Scientist: The target is a neurobeachin beta-propeller domain-containing protein from Obtectomera, possibly just one domain of it.
Target sequence: MLDQRSRQLSLLVKTVSDIYVFGTADGPVLIHTTFGELLRSLEGGEGVAGPQQLALSREGVLVASYARGHLAAFTLNGRRLRRATHHDSFQCLALSRCGEYLVCGGDAGVVEVWRAFTLAPLYAFPPAGAPVTALALSHDQRFLLVGLENGTLVVFHIDFNRWHHEYQQRY
Starting minibinder: EKDFDVDDDDLEELIEELKKLIIKILPDDIESVDIRFEDEDGGSIPFEVESTFNKNSKNKTEIQKRLIPIAKDFLDKNLSDKDK

Predicted structure:
Amino acid sequence: MLDQRSRQLSLLVKTVSDIYVFGTADGPVLIHTTFGELLRSLEGGEGVAGPQQLALSREGVLVASYARGHLAAFTLNGRRLRRATHHDSFQCLALSRCGEYLVCGGDAGVVEVWRAFTLAPLYAFPPAGAPVTALALSHDQRFLLVGLENGTLVVFHIDFNRWHHEYQQRY
Amino acid sequence: EKDFDVDDDDLEELIEELKKLIIKILPDDIESVDIRFEDEDGGSIPFEVESTFNKNSKNKTEIQKRLIPIAKDFLDKNLSDKDK
């Protein structure tokens, strides 16, 4: 039987090269070396509890999602790049290989693509029909796999370059 | 530009093999598997299918989390940009 502390401590350990990133239940995101040395402690913001999910790219972009729709993006050197708030909480995060795009999945079946560095929304998929419980990208990143609470597996055929173009046209 | 670069008619066959694999690996939890392929606009791909869990399944969310890696590994091995 999991207690409440165990549930929050089950937030992911992520790794890129020689770095481990931990989410803590009521505190910051911790960055350690593979040798166990604490490098950095990152705060999500005033009044924000521990992260619910983490995503980390090979290029060193880290995104944390929190309760009540809060998101924060950081570099591994500890700089907080941006914060954003969404009306739904995102339980699932996936970053593109390049780290430019963040796919978010939420309780209302929302699946969206965001620009990771600015936390600007780029695209919203058609509603998936049930809460999102898992996200993954195929190796070639042409397929987005979406696991839903009702048991459905949705596979979207995607092209991140399409949304990059539309974003630039708006500016 | 095409939404799928899979040039052959084998996509349906690959989907059926994936369904059989999932049912074989998780026989106590999954009665049938349906897989939905959609483009980013949600409607141009003919494959939209959903999983059906056995009524005795204990934790459908946990089963789905185990299902995703299986499906991803299968797709990575069988769906490529080019024929290898």
């Amino acid at each position: 039987m999991l207690d409440q502390r165990s549930r929050q401590l089950s937030l992911l350990v992520k790794t890129v090269s020689d770095i481990y990133v931990f989410g803590t239940a009521d505190g910051p995101v911790l960055i350690h070396t593979t040798f166990g040395e604490l490098l950095r402690s990152l705060e999500g913001g005033e009044g924000v509890a521990g992260p619910q999910q983490l995503a980390l790219s090979r290029e060193g972009v880290l995104v944390a999602s929190y309760a009540r729709g809060h998101l924060a993006a950081f570099t591994l050197n500890g700089r907080r790049l941006r914060r954003a708030t969404h009306h739904d909480s995102f339980q699932c995060l996936a970053l593109s290989r390049c780290g430019e795009y963040l796919v978010c999945g939420g309780d209302a079946g929302v699946v969206e693509v965001w620009r990771a560095f600015t936390l600007a929304p780029l695209y919203a998929f058609p509603p998936a029909g049930a809460p999102v419980t898992a996200l993954a990208l195929s190796h070639d990143q042409r397929f987005l796999l979406v696991g839903l609470e009702n048991g459905t597996l949705v596979v979207f055929h995607i092209d991140f370059n399409r949304w990059h173009h539309e974003y630039q046209q708006r500016y | 530009e095409k939404d799928f670069d899979v040039d052959d008619d084998d996509l349906e066959e690959l989907i059926e093999e994936l369904k059989k694999l999932i049912i074989k690996i998780l026989p106590d939890d999954i009665e049938s598997v349906d897989i939905r392929f959609e483009d980013e606009d949600g409607g141009s791909i003919p494959f939209e299918v959903e999983s059906t869990f056995n009524k005795n399944s204990k934790n459908k969310t946990e089963i789905q989390k185990r299902l995703i890696p299986i499906a991803k590994d299968f797709l990575d091995k069988n769906l490529s940009d080019k024929d290898k």
Where is the site?

Colleague: On target strands and loops from Thr133 to His157, including hydrophobic Phe143, Leu145, Leu153 and Val155. Residues numbered up to 84 here are the binder's; higher ones are the target's. Every structure and outcome comes from computational prediction, with nothing measured in a lab.

Scientist: The binder's loop residue Phe4 rests against target Phe143 and His157, and helical Lys72 against Leu137 and Leu145. Ile45 grazes His157, and Lys60 grazes Glu149. What does p.Phe4Gln + p.Ile45Met + p.Lys60Glu + p.Lys72Trp do to the complex's strength?

Colleague: It is predicted to weaken it greatly. No reliable pose emerges, so contacts cannot identify a culprit, though losing a ring at position 4 or crowding position 72 might contribute.

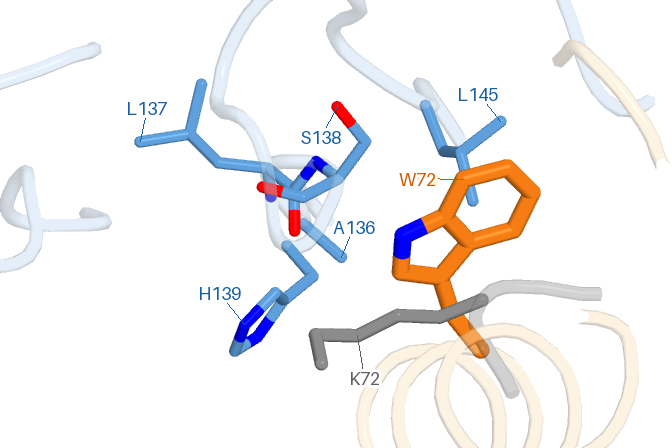
Binder p.Lys72Trp near target Leu137 and Leu145, with the old side chain gray, the new orange and target residues blue. The close-ups each come from a single predicted structure, whose polar contacts are dashed; some don't hold up in repeat predictions, and the text doesn't count them.

Scientist: Loop residue Asp41 bonds to target Tyr123 and Arg162, and helical Leu75 touches Leu145 and Val155. Asp34 skims Leu153; Lys65 skims Thr133 and Ala134. Does p.Asp34Tyr + p.Asp41Glu + p.Lys65Met + p.Leu75Tyr make a better or worse binder?

Colleague: A far worse one, by prediction, again without a dependable pose. Tyrosine may fit poorly in leucine's hydrophobic spot, but that replacement isn't isolated. The starting design remains the incumbent.

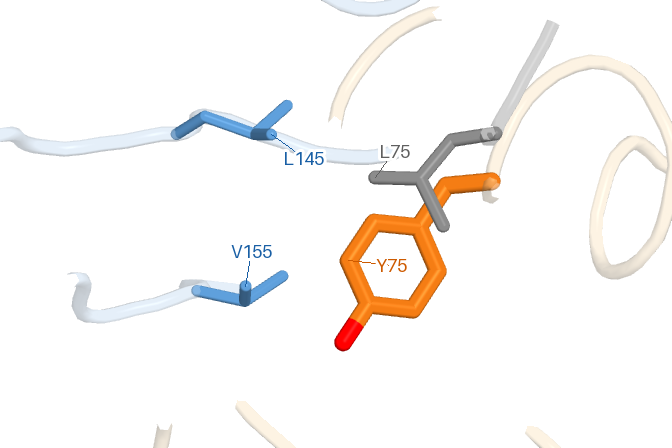
Binder p.Leu75Tyr beside target Leu145 and Val155.

Scientist: On the binder's second strand, Glu50 touches target Thr152 and Ser51 hydrogen-bonds to Gly151's backbone. On its second helix, Gln64 touches Gly147 and bonds to Thr152's backbone, while Ile68 meets Ala134 and Leu145. Does p.Glu50Asp + p.Ser51Ile + p.Gln64Ile + p.Ile68Val improve or spoil binding?

Colleague: It improves predicted binding, and all four carry forward. The pose shifts, and the first strand loses contacts with Leu153 and Val154. Ile64 covers Gly147 and Gly151, Val68 meets Ala134 and Ala136, and Asp50 and Ile51 make only glancing contact. Glycines leave exposed surface that a hydrophobic side chain can cover, which may contribute.

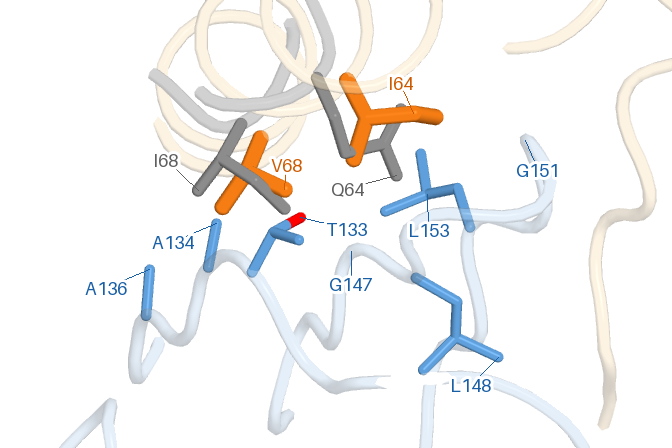
Binder p.Gln64Ile + p.Ile68Val near target Ala134, Ala136, Gly147 and Gly151.

Scientist: Asp3, in the binder's opening loop, forms a salt bridge with target Arg142. Following p.Asp3Tyr, how does the design compare with the incumbent?

Colleague: It is expected to bind far better, and takes over. Tyr3 lies against Phe143 and His157, while its backbone hydrogen-bonds to Arg142. Packing among rings probably offers more here than the salt bridge did.

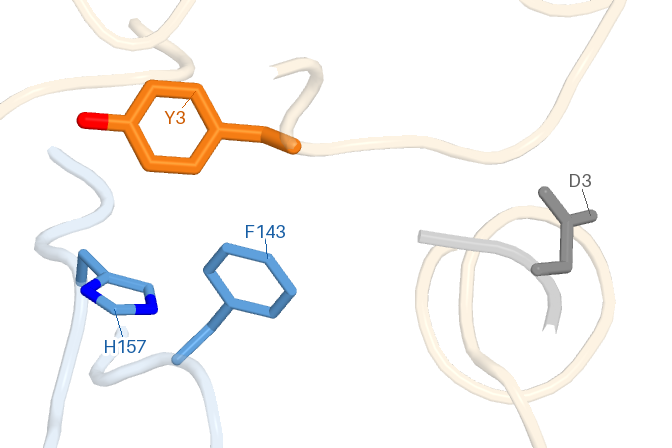
Binder p.Asp3Tyr with target Phe143 and His157, the old binder overlaid on the new pose.

Scientist: Binder Phe4 and Leu75 now touch target Phe143. On the second strand, Glu48 touches Thr152 and Val154, and Phe53 touches Gly151. What does p.Phe4Val + p.Glu48Gln + p.Phe53Tyr + p.Leu75Met do to the complex?

Colleague: It weakens it in the model, so none is kept. Gln48 retains its partners, Tyr53 adds a bond to Gly151's backbone, and Met75 also reaches Leu145. But Val4 and Tyr3 both lose Phe143, and uncovering that ring may outweigh the gains.

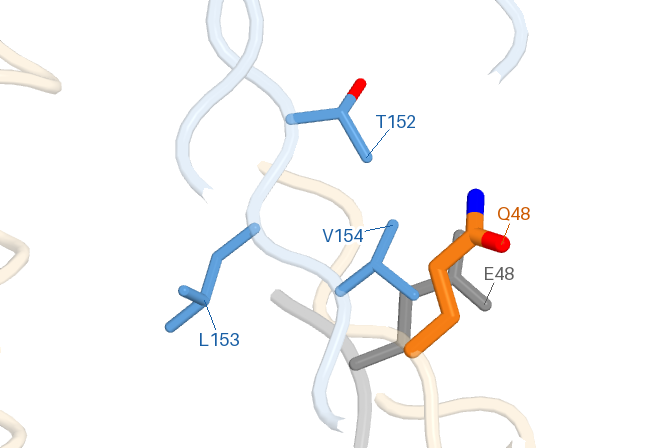
Binder p.Glu48Gln beside target Thr152, Leu153 and Val154.

Scientist: In the binder's loops, Ile45 touches target Val154 and Phe156, Phe47 touches Leu153 and pairs backbones with Val155, and Leu79 brushes Arg142. Better or worse with p.Ile45Val + p.Phe47Leu + p.Leu79Ile?

Colleague: A better binder, as computed, and the new incumbent. Val45 sits against Val155, Leu47 only grazes it, and Ile79 reaches Phe143. Tyr3 and Ser44's backbone both gain hydrogen bonds to His157. The smaller side chains may let the loop settle differently, though credit belongs to the set.

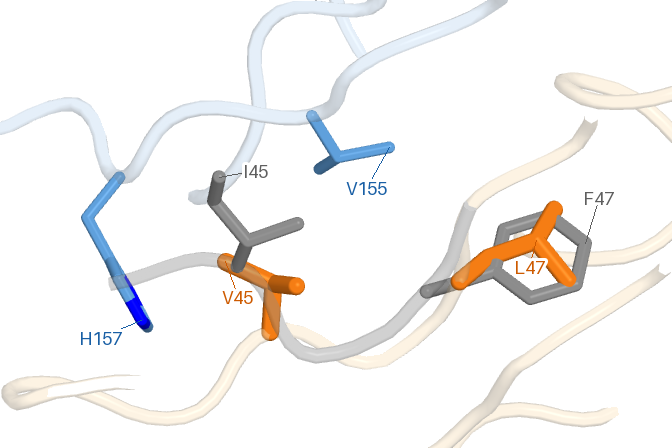
Binder p.Ile45Val + p.Phe47Leu near target Val155 and His157, the old binder overlaid on the new pose.

Scientist: Binder Tyr3 holds target Phe143 and His157, Asp50 hydrogen-bonds to Thr152, and Lys72 lies along Leu137 and Leu145. Does p.Tyr3Asn + p.Asp50Ile + p.Lys72Met improve or spoil things?

Colleague: It badly spoils predicted binding and is dropped. Met72 adds contacts with Ala136 and Ser138, but Ile50 cannot keep the side-chain hydrogen bond. Asn3 still bonds to His157 yet misses Phe143, consistent with the ring mattering at that position.

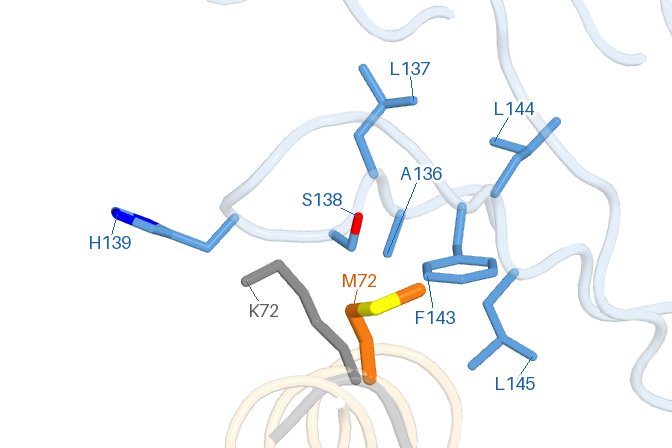
Binder p.Lys72Met near target Ala136, Leu137, Ser138 and Leu145.

Scientist: The binder's loop residues Lys2 and Phe37 and helical Lys77 have no lasting target contacts. How does p.Lys2Ile + p.Phe37Tyr + p.Lys77Glu compare with the incumbent?

Colleague: Its modelled binding is far worse. Ile2 reaches target His157, while Tyr37 and Glu77 stay clear. Tyr3 loses Phe143 and its bond to His157, so the new neighbor may displace it. The incumbent stands.

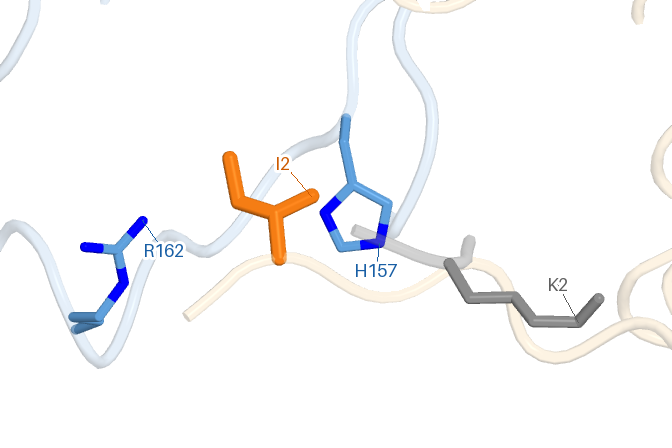
Binder p.Lys2Ile near target His157 and Arg162, the old binder overlaid on the new pose.

Scientist: Binder Pro27 also sits in a loop off the interface. What does p.Pro27Lys do to the complex's strength?

Colleague: The prediction is a weaker complex, so proline stays. Lys27 makes no steady target contact either, leaving no direct explanation. Proline's rigidity may help hold the binder's shape.

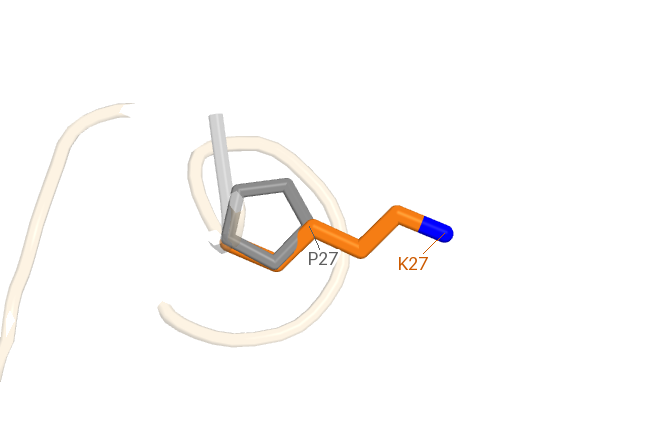
Binder p.Pro27Lys, the old binder overlaid on the new pose, with no target residue close enough to draw.

Scientist: The backbone of binder Ser44 hydrogen-bonds to target His157. Does p.Ser44Pro give a better or worse binder?

Colleague: A worse one, in the model, and it is discarded. Pro44 loses that contact, and Tyr3 slips off Phe143. Proline restricts the backbone and lacks an amide hydrogen, which may disturb this loop, although the same bond also vanishes in steps that leave Ser44 alone.

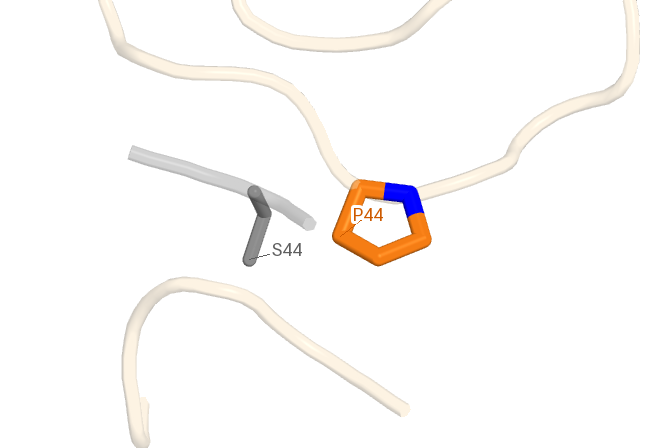
Binder p.Ser44Pro, with no target residue close enough to draw.

Scientist: Thr61, on the binder's second helix, just brushes target Thr133. Does p.Thr61Lys improve or spoil binding?

Colleague: It is predicted to spoil it, so threonine remains. Lys61 reaches Thr133 and Glu149, but forms no salt bridge despite the opposite charge. Ser44, Val45 and Pro46 lose contacts, suggesting that the longer side chain nudges the binder's seating.

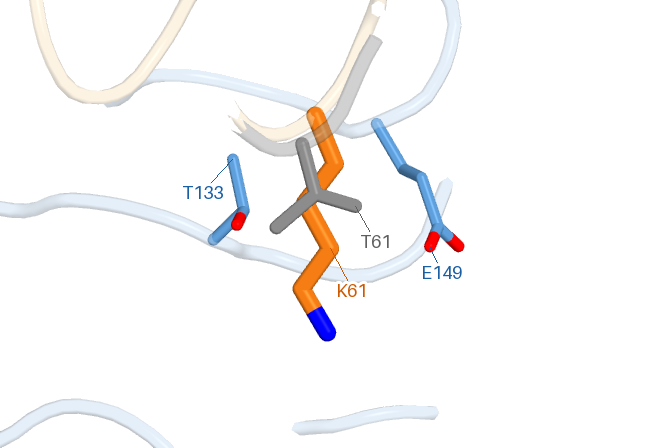
Binder p.Thr61Lys beside target Thr133 and Glu149.

Scientist: Further along that helix, Asp76 touches target His139 and hydrogen-bonds to its backbone. How does p.Asp76Asn compare with the incumbent?

Colleague: It is expected to bind worse and isn't retained. Asn76 preserves both interactions, so local contacts don't explain the result. The negative charge may matter, since the shape hardly changes.

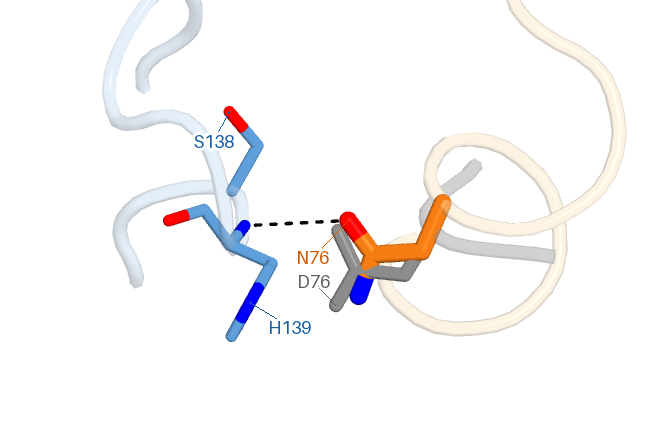
Binder p.Asp76Asn beside target Ser138 and His139.

Scientist: Binder Ser44 bonds to target His157, Pro46 touches Phe143 and Val155, Leu47 grazes Val155, and Ile51 pairs backbones with Gly151. What does p.Ser44Met + p.Pro46Leu + p.Leu47Glu + p.Ile51Met do to the complex?

Colleague: It weakens the modelled complex sharply, and all are dropped. Glu47 gains a backbone bond to Val155, but Met44 loses His157, Leu46 loses Phe143, and Met51 no longer pairs with Gly151. Loosening both loop and strand is a plausible cause.

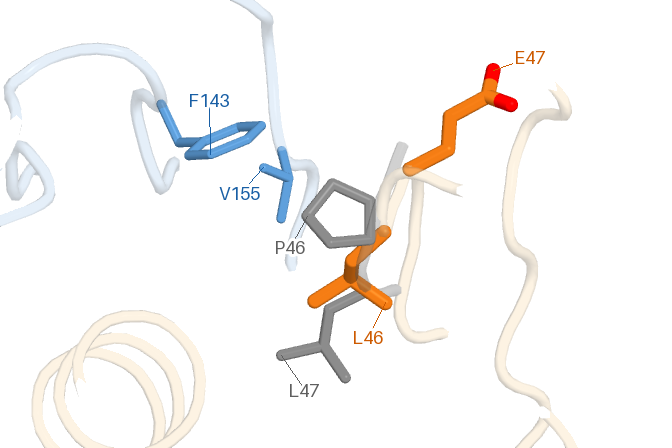
Binder p.Pro46Leu + p.Leu47Glu near target Phe143 and Val155.

Scientist: Binder Tyr3 and Ser44 still hold target His157, while strand residue Val49 lies against Leu153 and pairs with its backbone. Better or worse with p.Tyr3Val + p.Ser44Phe + p.Val49Leu?

Colleague: Far worse, by prediction, so the incumbent stays. Val3 has no lasting contact, Phe44 meets Tyr123 and Trp163 instead, and Leu49 keeps only the backbone pairing. The new aromatic contacts apparently cannot offset these losses.

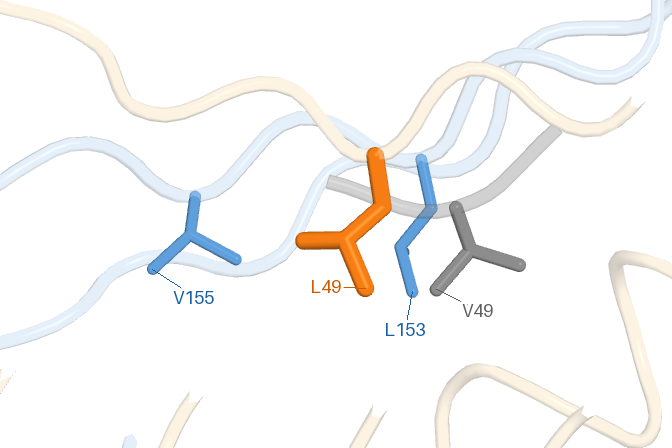
Binder p.Val49Leu beside target Leu153 and Val155.

Scientist: Binder Glu1 is free of the target, Ile51 covers Gly151, helical Ala71 skims Leu145 and Leu153, and Lys82 skims Arg142. Does p.Glu1Ser + p.Ile51Val + p.Ala71Phe + p.Lys82Ala improve or spoil binding?

Colleague: It spoils computed binding and is set aside. Ser1 stays free, Ala82 grazes Asp140, and Val51 retains only its backbone bond. Phe71 reaches Leu145, Leu153 and Val155, yet Tyr3 and Ser44 lose their bonds to His157. The ring might wedge the partners apart, but it isn't tested alone.

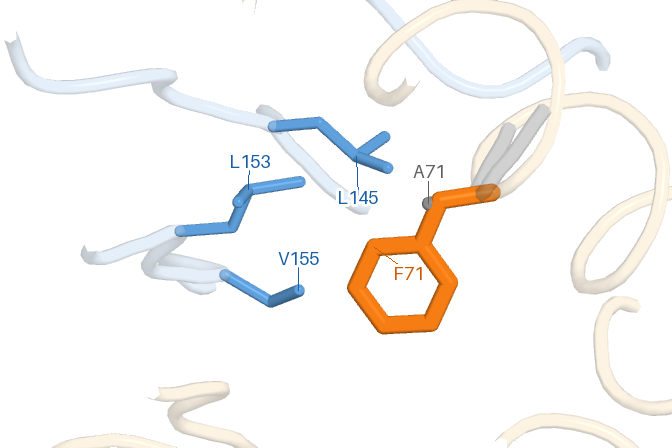
Binder p.Ala71Phe near target Leu145, Leu153 and Val155.

Scientist: Which design comes out best?

Colleague: The one combining p.Asp3Tyr + p.Ile45Val + p.Phe47Leu + p.Glu50Asp + p.Ser51Ile + p.Gln64Ile + p.Ile68Val + p.Leu79Ile. It is predicted to bind far better than the start, with a confidently modelled interface.
Final sequence: EKYFDVDDDDLEELIEELKKLIIKILPDDIESVDIRFEDEDGGSVPLEVDITFNKNSKNKTEIIKRLVPIAKDFLDKNISDKDK

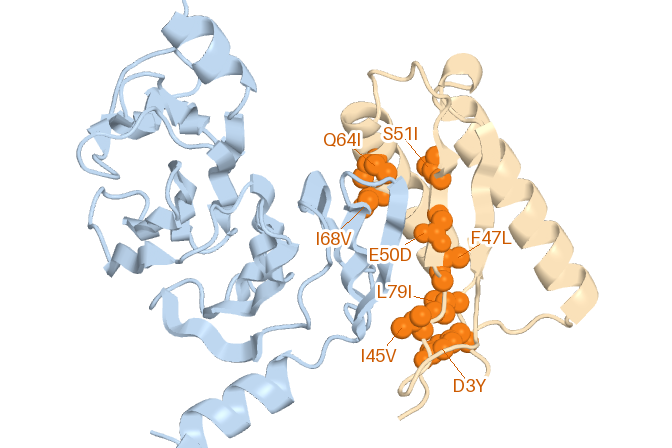
The final complex, target pale blue and binder pale orange, with side chains that differ from the start as orange spheres.

Scientist: What does this target want from a binder?

Colleague: The predictions favor an aromatic ring at binder position 3 against target Phe143 and His157; tyrosine there is the only gain traced to a single replacement. Compact hydrophobic Val45, Pro46 and Ile79 cover Val155 and Phe143. Branched Val49 and Ile51 pair backbones with Leu153 and Gly151, while Asp50 bonds to Thr152. From the helix, aliphatic Ile64, Leu67, Val68 and Leu75, with Lys72's long chain, cover the surface around Gly147, Leu153, Ala136 and Leu145.

Single replacements argue for keeping Pro27 and Asp76, and against proline at 44 or lysine at 61. Grouped ones suggest, less firmly, avoiding small side chains at 3 and bulky rings at 71, 72 or 75. Extra contacts are not favored when they come at the cost of the hold on Phe143 and His157.